# Antibody Fv design against a DUF3347 domain-containing protein from Bacteroidota

Target sequence: MKNCMKSIVVIFVFLVGLQHVNAQETVLKEVLLTTLNSVNELDLSNLKTEDLMEYNTGLTDRIYEILESDKVEKEKVEAMKILSNDTERDLTDLLGKKMHKKYVKLMEDQLKPLIKKDKTLKHLF

Starting Fv, with heavy chain (HC) and light chain (LC) each numbered sequentially: VH: QVQLQQPGAELVQPGTSVRLSCKASGYFFTNIIIHWVKQRPGQGLEWIGEISMKTGETNYNEKFKTKATLTVDKSSSTAYMQLSSLTSEDSAVYYCTRLHKQSRVYSYWGQGTLVTVSA VL: DIQMTQSPASLSASVGETVTITCRASGNIGNWLAWYQQKQGKSPQLLVYNANILADGVPSRFSGSESGTQYSLKINSLQPEDFGSYYCQHSSSTSFTFGSGTKLELK

Structure prediction before any mutation:
């Protein structure tokens, strides 16, 4: 039996491989949001999880705006680093310092397949 | 942290209207639903209604349908409640609070606005 | 529509005592029941949701339970800061109903 979170991400990534370039960017956005919300390993309350998922919806929109922009790669990396600083402050406030550290460690691992597809994402966390 | 900012007090005359504000600040949630709750001095809590900051859609407690009008200004992240035809029965603290949609509870509250309708 | 009958209306107790506050629903509401504490001059604060789940930061001396249509908030070993008013709340997709409240006074 596959872990529920890993099975969802693997299936979605395989479907992305069957689509043309414009559709790939849309599928990446949905996969990114699902990955950012894959927090079952963390001991978050229901209310904290709801708040985190609402935050991640907005965060995913901001990430996708950067990735879809007409900026050159260097400018996209700088925009992502700025967003990373905002995210660090916001998620530390939302989750607390200890839980935020756990979340970042989890996301560094969970985002590896997506970073392979778009290296700009490595600067998010 | 999310904060809901309300003015502390309003002193108003009978028969007039007043518009109370509730400004959301802190990191932004994309779909904030604001509820309004009335509490008369020494008494319990009454739900007035709800409004979506995203869509402006409202749902009212029937008791308050003709008394209260809920609106939003999305650009300033501010919800408003207008109370019309004020009487002494409207003297109360009015809270705004954020609905946690899945759990249907309130964990973020404004400080409340004390409305005093003077004779 | 669902009515929530909360009792007692007021209650006096000493520090260290255990108290129970109840709400009875007029029909089946499942676990859509929450408890709030309101200290004098302050906004309400969520204590319990889904009938028996403690909100973040709420001390473990608080607990919620349900039996049929009766819902209880229990406070073990009362502390001075527990003094204030308590409200149950039922919610549905379109309706939010508070109980009448229980004023808990330090004896």
């Amino acid at each position: 039996m596959k872990n529920c979170m890993k099975s969802i991400v693997v299936i979605f990534v395989f479907l992305v491989g069957l689509q043309h370039v414009n559709a790939q960017e849309t599928v990446l956005k949905e996969v990114l949001l699902t990955t950012l919300n894959s927090v079952n390993e963390l001991d978050l309350s229901n209310l904290k999880t709801e708040d985190l998922m609402e935050y991640n919806t907005g965060l995913t929109d901001r990430i996708y705006e950067i990735l879809e922009s007409d900026k050159v790669e260097k400018e996209k990396v700088e925009a992502m680093k700025i967003l990373s600083n905002d995210t660090e402050r916001d998620l530390t406030d939302l989750l607390g310092k200890k839980m935020h550290k756990k979340y970042v460690k989890l996301m560094e691992d969970q985002l590896k397949p997506l970073i392979k597809k778009d290296k700009t994402l490595k600067h998010l966390f | 942290q999310v904060q809901l900012q309300q003015p502390g007090a309003e002193l108003v005359q009978p028969g007039t209207s007043v518009r109370l504000s509730c400004k959301a600040s802190g990191y932004f949630f994309t779909n904030i639903i604001i509820h309004w709750v009335k509490q008369r001095p020494g008494q319990g809590l009454e739900w007035i209604g709800e409004i979506s900051m995203k869509t402006g859609e409202t749902n009212y407690n029937e008791k308050f349908k003709t008394k209260a009008t809920l609106t939003v200004d999305k650009s300033s992240s501010t919800a408003y409640m207008q109370l019309s035809s004020l009487t002494s029965e409207d003297s109360a603290v009015y809270y705004c609070t954020r609905l946690h949609k899945q759990s249907r509870v309130y964990s973020y509250w404004g400080q409340g606005t004390l409305v005093t309708v003077s004779a | 529509d669902i009515q929530m009958t909360q009792s007692p209306a007021s209650l006096s107790a000493s520090v260290g005592e255990t108290v129970t506050i109840t709400c009875r629903a007029s029909g089946n509401i499942g676990n859509w029941l929450a408890w709030y504490q309101q200290k004098q001059g302050k906004s309400p604060q969520l204590l319990v949701y889904n009938a028996n789940i403690l909100a973040d930061g709420v001390p473990s001396r608080f607990s919620g339970s349900e039996s049929g249509t009766q819902y209880s908030l229990k406070i073990n070993s009362l502390q001075p800061e527990d003094f204030g008013s308590y409200y149950c709340q039922h919610s549905s997709s379109t309706s939010f109903t508070f109980g009448s409240g229980t004023k808990l006074e330090l004896k």

All structures and outcomes below were predicted by a model, and none was measured.

## HC R98S + LC Y49F

In the starting design, the initial reference, HC Arg98 formed a salt bridge with target Asp51, and LC Tyr49 packed against target Asn46 and Leu47. Predicted affinity following these changes fell sharply relative to the reference.

The candidate had no reliable pose and was dropped. It had lost both a positive charge facing an acidic helix and a tyrosine hydroxyl, and either could have mattered.

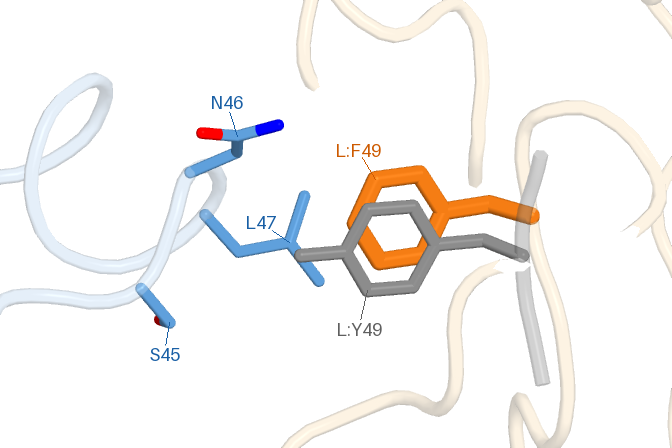
LC Y49F is shown near target Ser45, Asn46 and Leu47, with the old side chain gray, the new one orange and the target blue. In every panel, a dashed line is a polar contact in that particular model; only those that persist from model to model count as bonds in the text.

## HC Y27F + F29T + Y108W

HC Tyr27 lay against target Tyr55, Asp90, Asp93 and Leu94, and HC Phe29 against Asp51, Glu54 and Tyr55. HC Tyr108 hydrogen-bonded to Asp51. Swapping in the three changes left a weaker predicted binder, so the reference stayed.

Phe27 made no lasting contact, Thr29 kept only Glu54, and Trp108 grazed Asp51. HC Gln1 also lost its backbone hydrogen bond to Asp93. New packing by HC Phe28 on Tyr55 and HC Val105 on Leu47 apparently did not compensate.

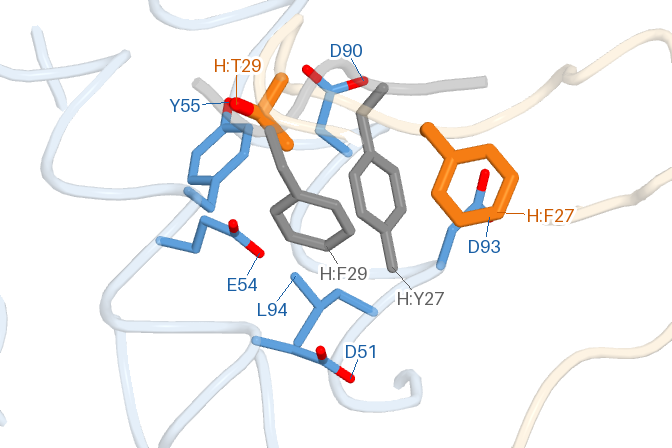
HC F29T and Y27F are shown with target Asp51, Glu54, Tyr55, Asp90, Asp93 and Leu94.

## HC S103K + LC I53E

HC Ser103 brushed target Leu47 and Glu50, while LC Ile53 just reached Asn46. Once both changes were made, the binder was expected to grip far more loosely than the reference.

The model could not place the discarded candidate with confidence. Lysine near Glu50 might seem complementary, but its length may have been hard to accommodate, or the new glutamate may have been repelled by the acidic surface.

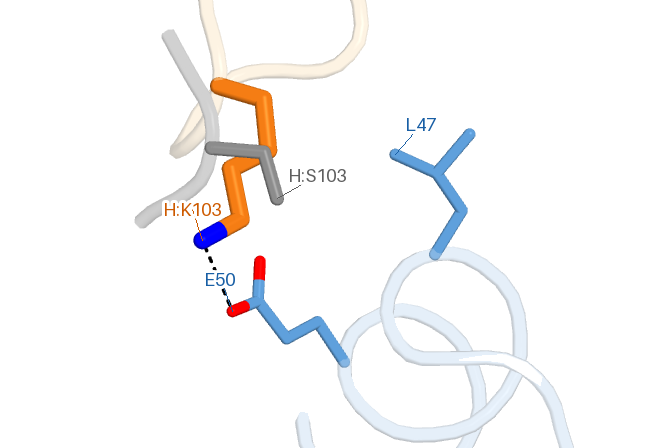
HC S103K is shown beside target Leu47 and Glu50.

## HC F29S + R98M + LC Y49F

HC Phe29 covered target Asp51, Glu54 and Tyr55, HC Arg98 paired with Asp51, and LC Tyr49 rested on Asn46 and Leu47. Computed affinity dropped steeply, and the reference was kept.

No dependable pose emerged. Methionine approaches arginine's length but cannot form a salt bridge. However, both Arg98 substitutions came with LC Y49F, so the charge was never tested alone.

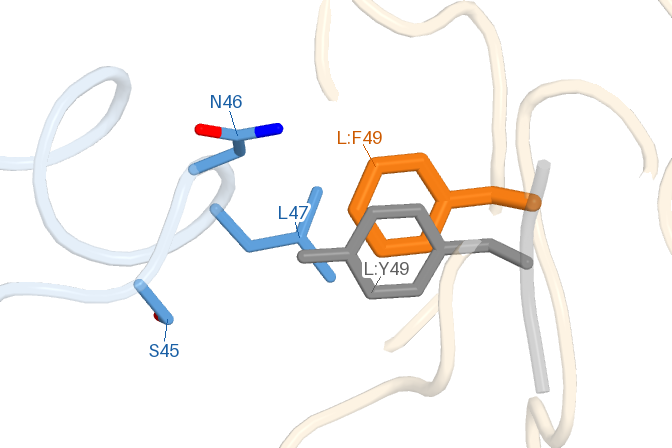
LC Y49F is shown alongside target Ser45, Asn46 and Leu47.

## HC H100R + S103H + S107Y

In CDR-H3, His100 packed against target Leu47 and Glu50. Ser103 lightly touched the same pair, and Ser107 only Leu47. Swapping in these residues gave a much weaker predicted binder, which was set aside.

Its placement was uncertain. All three side chains had grown, so crowding around Leu47 was a plausible cause.

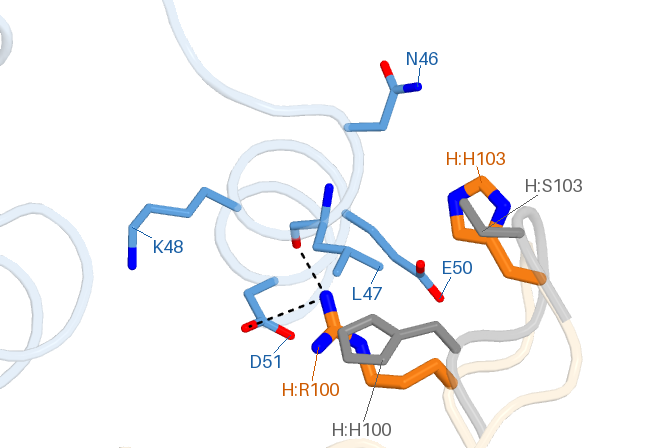
HC H100R and S103H are shown with target Asn46, Leu47, Lys48, Glu50 and Asp51.

## HC H100N + LC Y49Q

HC His100 and LC Tyr49 both packed on target Leu47, with the former also meeting Glu50 and the latter Asn46. With both replaced, the modelled grip was far looser, and the reference stood.

Asn100 retained Leu47 and hydrogen-bonded to Asp51, and HC Ser103 gained hydrogen bonds to Glu50. Gln49, however, scarcely reached Asn46 or Leu47. Polar amides probably covered the leucine less well than the rings had, despite the added hydrogen bonds.

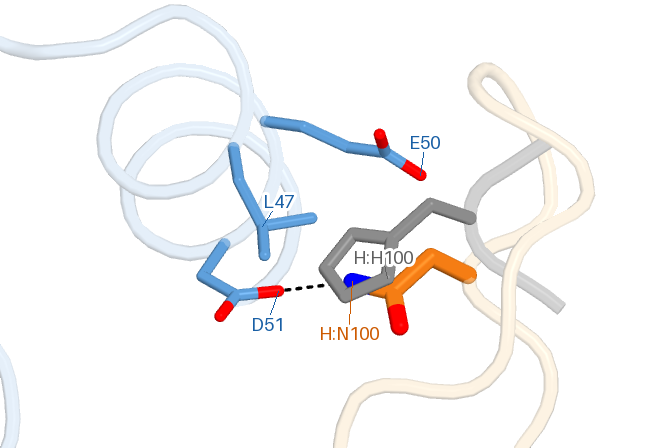
HC H100N is shown with target Leu47, Glu50 and Asp51.

## HC F29D + S103D

HC Phe29 sat against target Asp51, Glu54 and Tyr55, and HC Ser103 lay at the edge of Leu47 and Glu50. Predicted affinity following the double change decreased greatly, and neither substitution was kept.

No trustworthy pose was found. Each aspartate was introduced near target carboxylates, making repulsion a likely explanation, along with loss of the phenyl ring.

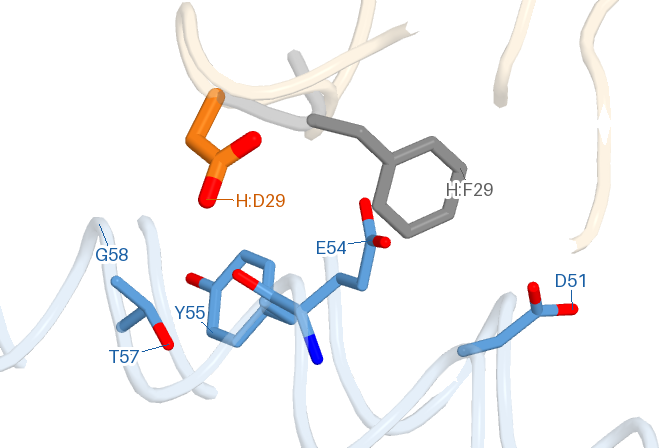
HC F29D is shown with target Asp51, Glu54, Tyr55, Thr57 and Gly58.

## HC Y27A + F29Y + H100L

HC Tyr27 contacted target Tyr55, Asp90, Asp93 and Leu94; HC Phe29 contacted Asp51, Glu54 and Tyr55; and HC His100 contacted Leu47 and Glu50. Swapping in the three changes produced a stronger predicted binder, which became the reference.

The pose shifted. Ala27 only skimmed Asp90 and Tyr29 had no stable contact, but Leu100 packed on Leu47, Glu50 and Asp51. HC Lys101 gained a backbone hydrogen bond to Glu54, and HC Ser103 bonded to Glu50 through both backbone and side chain. A nonpolar partner for Leu47 and a better-seated CDR-H3 may have helped, although no single change could be credited.

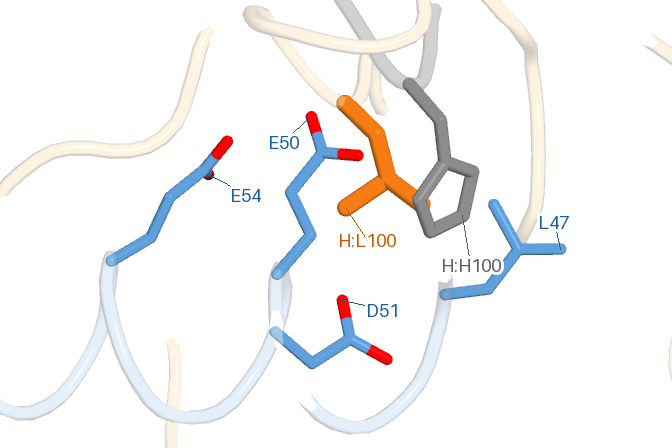
HC H100L is shown with target Leu47, Glu50, Asp51 and Glu54.

## LC I53S

In the new pose, LC Ile53 of CDR-L2 had no persistent target contact. Once it became serine, the binder was expected to grip about as tightly as the reference, which was retained.

Ser53 was likewise out of contact, which probably explained the tolerance.

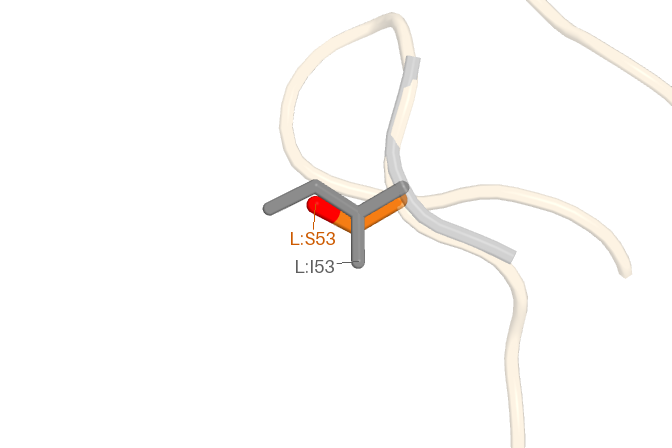
LC I53S is shown with no target residue close enough to be drawn.

## HC A27M + LC D56H

HC Ala27 grazed target Asp90, and LC Asp56 hydrogen-bonded to Ser45 in a target loop. Computed affinity following these changes fell far below that of the reference, and both were rejected.

Met27 still hardly touched Asp90, while His56 packed on Ser45 without the hydrogen bond. Losing that bond may have contributed, but the contacts did not fully explain so large a drop.

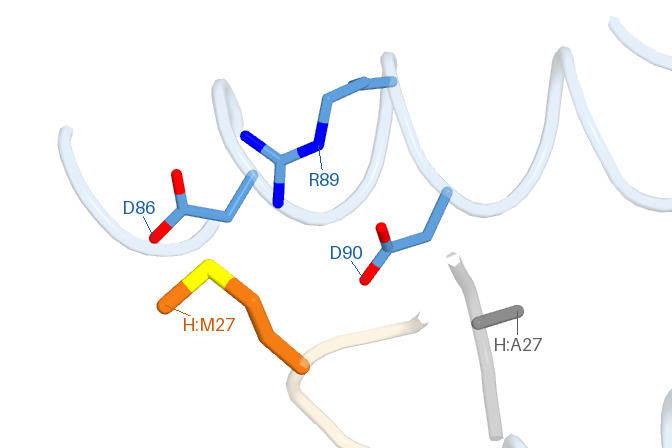
HC A27M is shown near target Asp86, Arg89 and Asp90, with the old binder laid onto the new pose.

## HC G26R

HC Gly26 in CDR-H1 made only marginal contact with target Asp90. Swapping in arginine left a stronger predicted binder, and the change was carried forward.

Arg26 formed salt bridges with Asp51 and Asp93 and packed against Tyr55, Asp90 and Leu94, largely the patch that HC Tyr27 had once covered. The gain probably came from reaching this patch with a side chain able to both pack and donate hydrogen bonds.

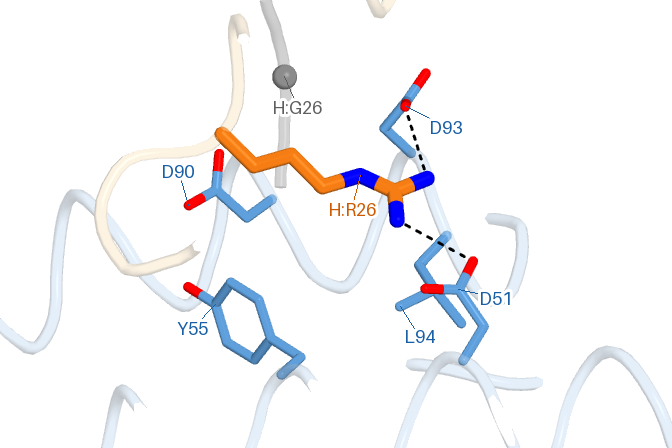
HC G26R is shown with target Asp51, Tyr55, Asp90, Asp93 and Leu94.

## HC R26H

HC Arg26 bridged target Asp51 and Asp93 while lying against Tyr55, Asp90 and Leu94. Once it became histidine, the modelled grip was about as tight as before, and arginine stayed in the reference.

His26 packed on Asp90 and Asp93 and hydrogen-bonded to Asp93. The salt bridges therefore seemed dispensable, provided the side chain still engaged Asp93.

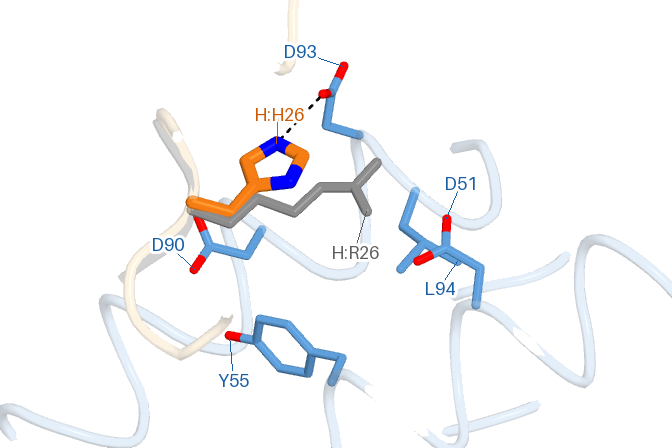
HC R26H is shown with target Asp51, Tyr55, Asp90, Asp93 and Leu94.

## HC F28Y

HC Phe28 nestled among target Tyr55, Leu59, Arg62, Leu83 and Asp86. Predicted affinity following the change was maintained, and the reference kept phenylalanine.

Tyr28 preserved the packing and added a hydrogen bond to Asp86. That bond may only have repaid the cost of taking the hydroxyl out of water.

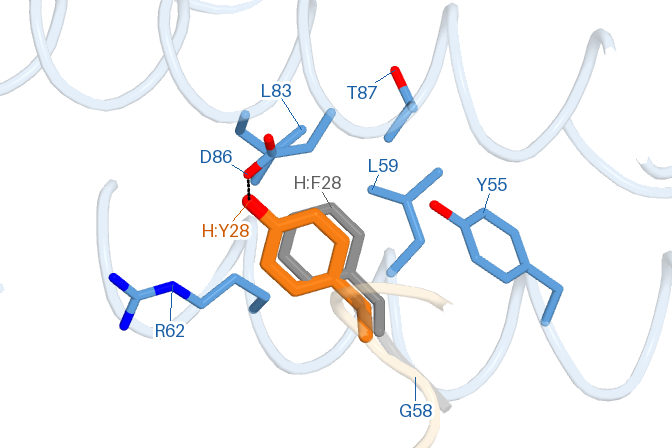
HC F28Y is shown with target Tyr55, Leu59, Arg62, Leu83 and Asp86.

## HC R26Y + F28M

HC Arg26 held its salt bridges to target Asp51 and Asp93, while HC Phe28 occupied the site around Tyr55, Leu59 and Leu83. Swapping in tyrosine and methionine gave a stronger predicted binder, which became the reference.

Tyr26 packed on Tyr55, Asp90, Asp93 and Leu94 and hydrogen-bonded to Asp93. Met28 kept Tyr55, Leu59, Arg62 and Leu83, trading Asp86 for Gly58, and HC Gln3 gained a hydrogen bond to Asp51. A broad ring and a flexible nonpolar chain may have fitted these helices more closely, but their contributions were not separated.

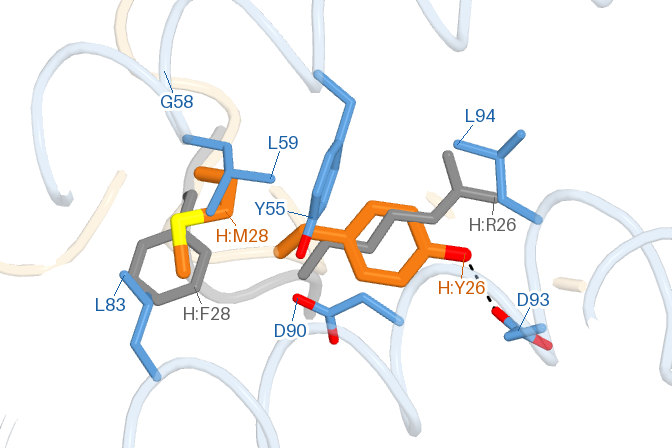
HC F28M and R26Y are shown with target Tyr55, Gly58, Leu59, Leu83, Asp90, Asp93 and Leu94.

## The best design

The best design carried HC G26Y + Y27A + F28M + F29Y + H100L and an unchanged LC. It had a confidently modelled interface and was predicted to bind far better than the start.

Final sequence: VH: QVQLQQPGAELVQPGTSVRLSCKASYAMYTNIIIHWVKQRPGQGLEWIGEISMKTGETNYNEKFKTKATLTVDKSSSTAYMQLSSLTSEDSAVYYCTRLLKQSRVYSYWGQGTLVTVSA VL: DIQMTQSPASLSASVGETVTITCRASGNIGNWLAWYQQKQGKSPQLLVYNANILADGVPSRFSGSESGTQYSLKINSLQPEDFGSYYCQHSSSTSFTFGSGTKLELK

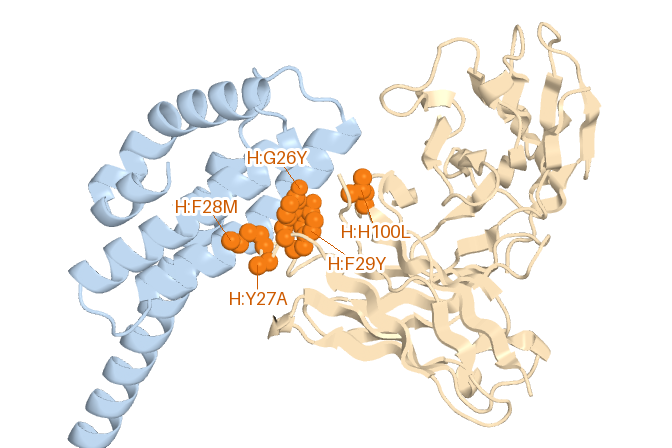
The final complex is shown with the target pale blue, the binder pale orange and the side chains that differ from the start as orange spheres.

## What the target wants from a binder

The predictions favored nonpolar side chains against the target's hydrophobic patches: HC Met28 or an aromatic ring by Tyr55 and Leu59, and HC Leu100 with LC Tyr49 on Leu47. At HC 26 they favored a sizeable hydrogen-bond donor reaching Asp93, with tyrosine in the best combination.

Acidic target residues carried most of the polar interface. HC Arg98 paired with Asp51 and Glu54, while HC Gln3, Tyr29 and Tyr108 hydrogen-bonded to Asp51. The backbone of HC 101–103 and the Ser103 hydroxyl engaged Glu50 and Glu54. At the edges, HC Asn31 bonded to Asp61 and LC Asp56 to Ser45.

The predictions disfavored candidates that replaced HC Arg98, LC Tyr49 or LC Asp56, enlarged HC Ser103, or put small polar or acidic residues at HC 29. These changes all came in combinations, so the individual warnings remained tentative. An extra hydrogen bond alone did not guarantee better predicted binding.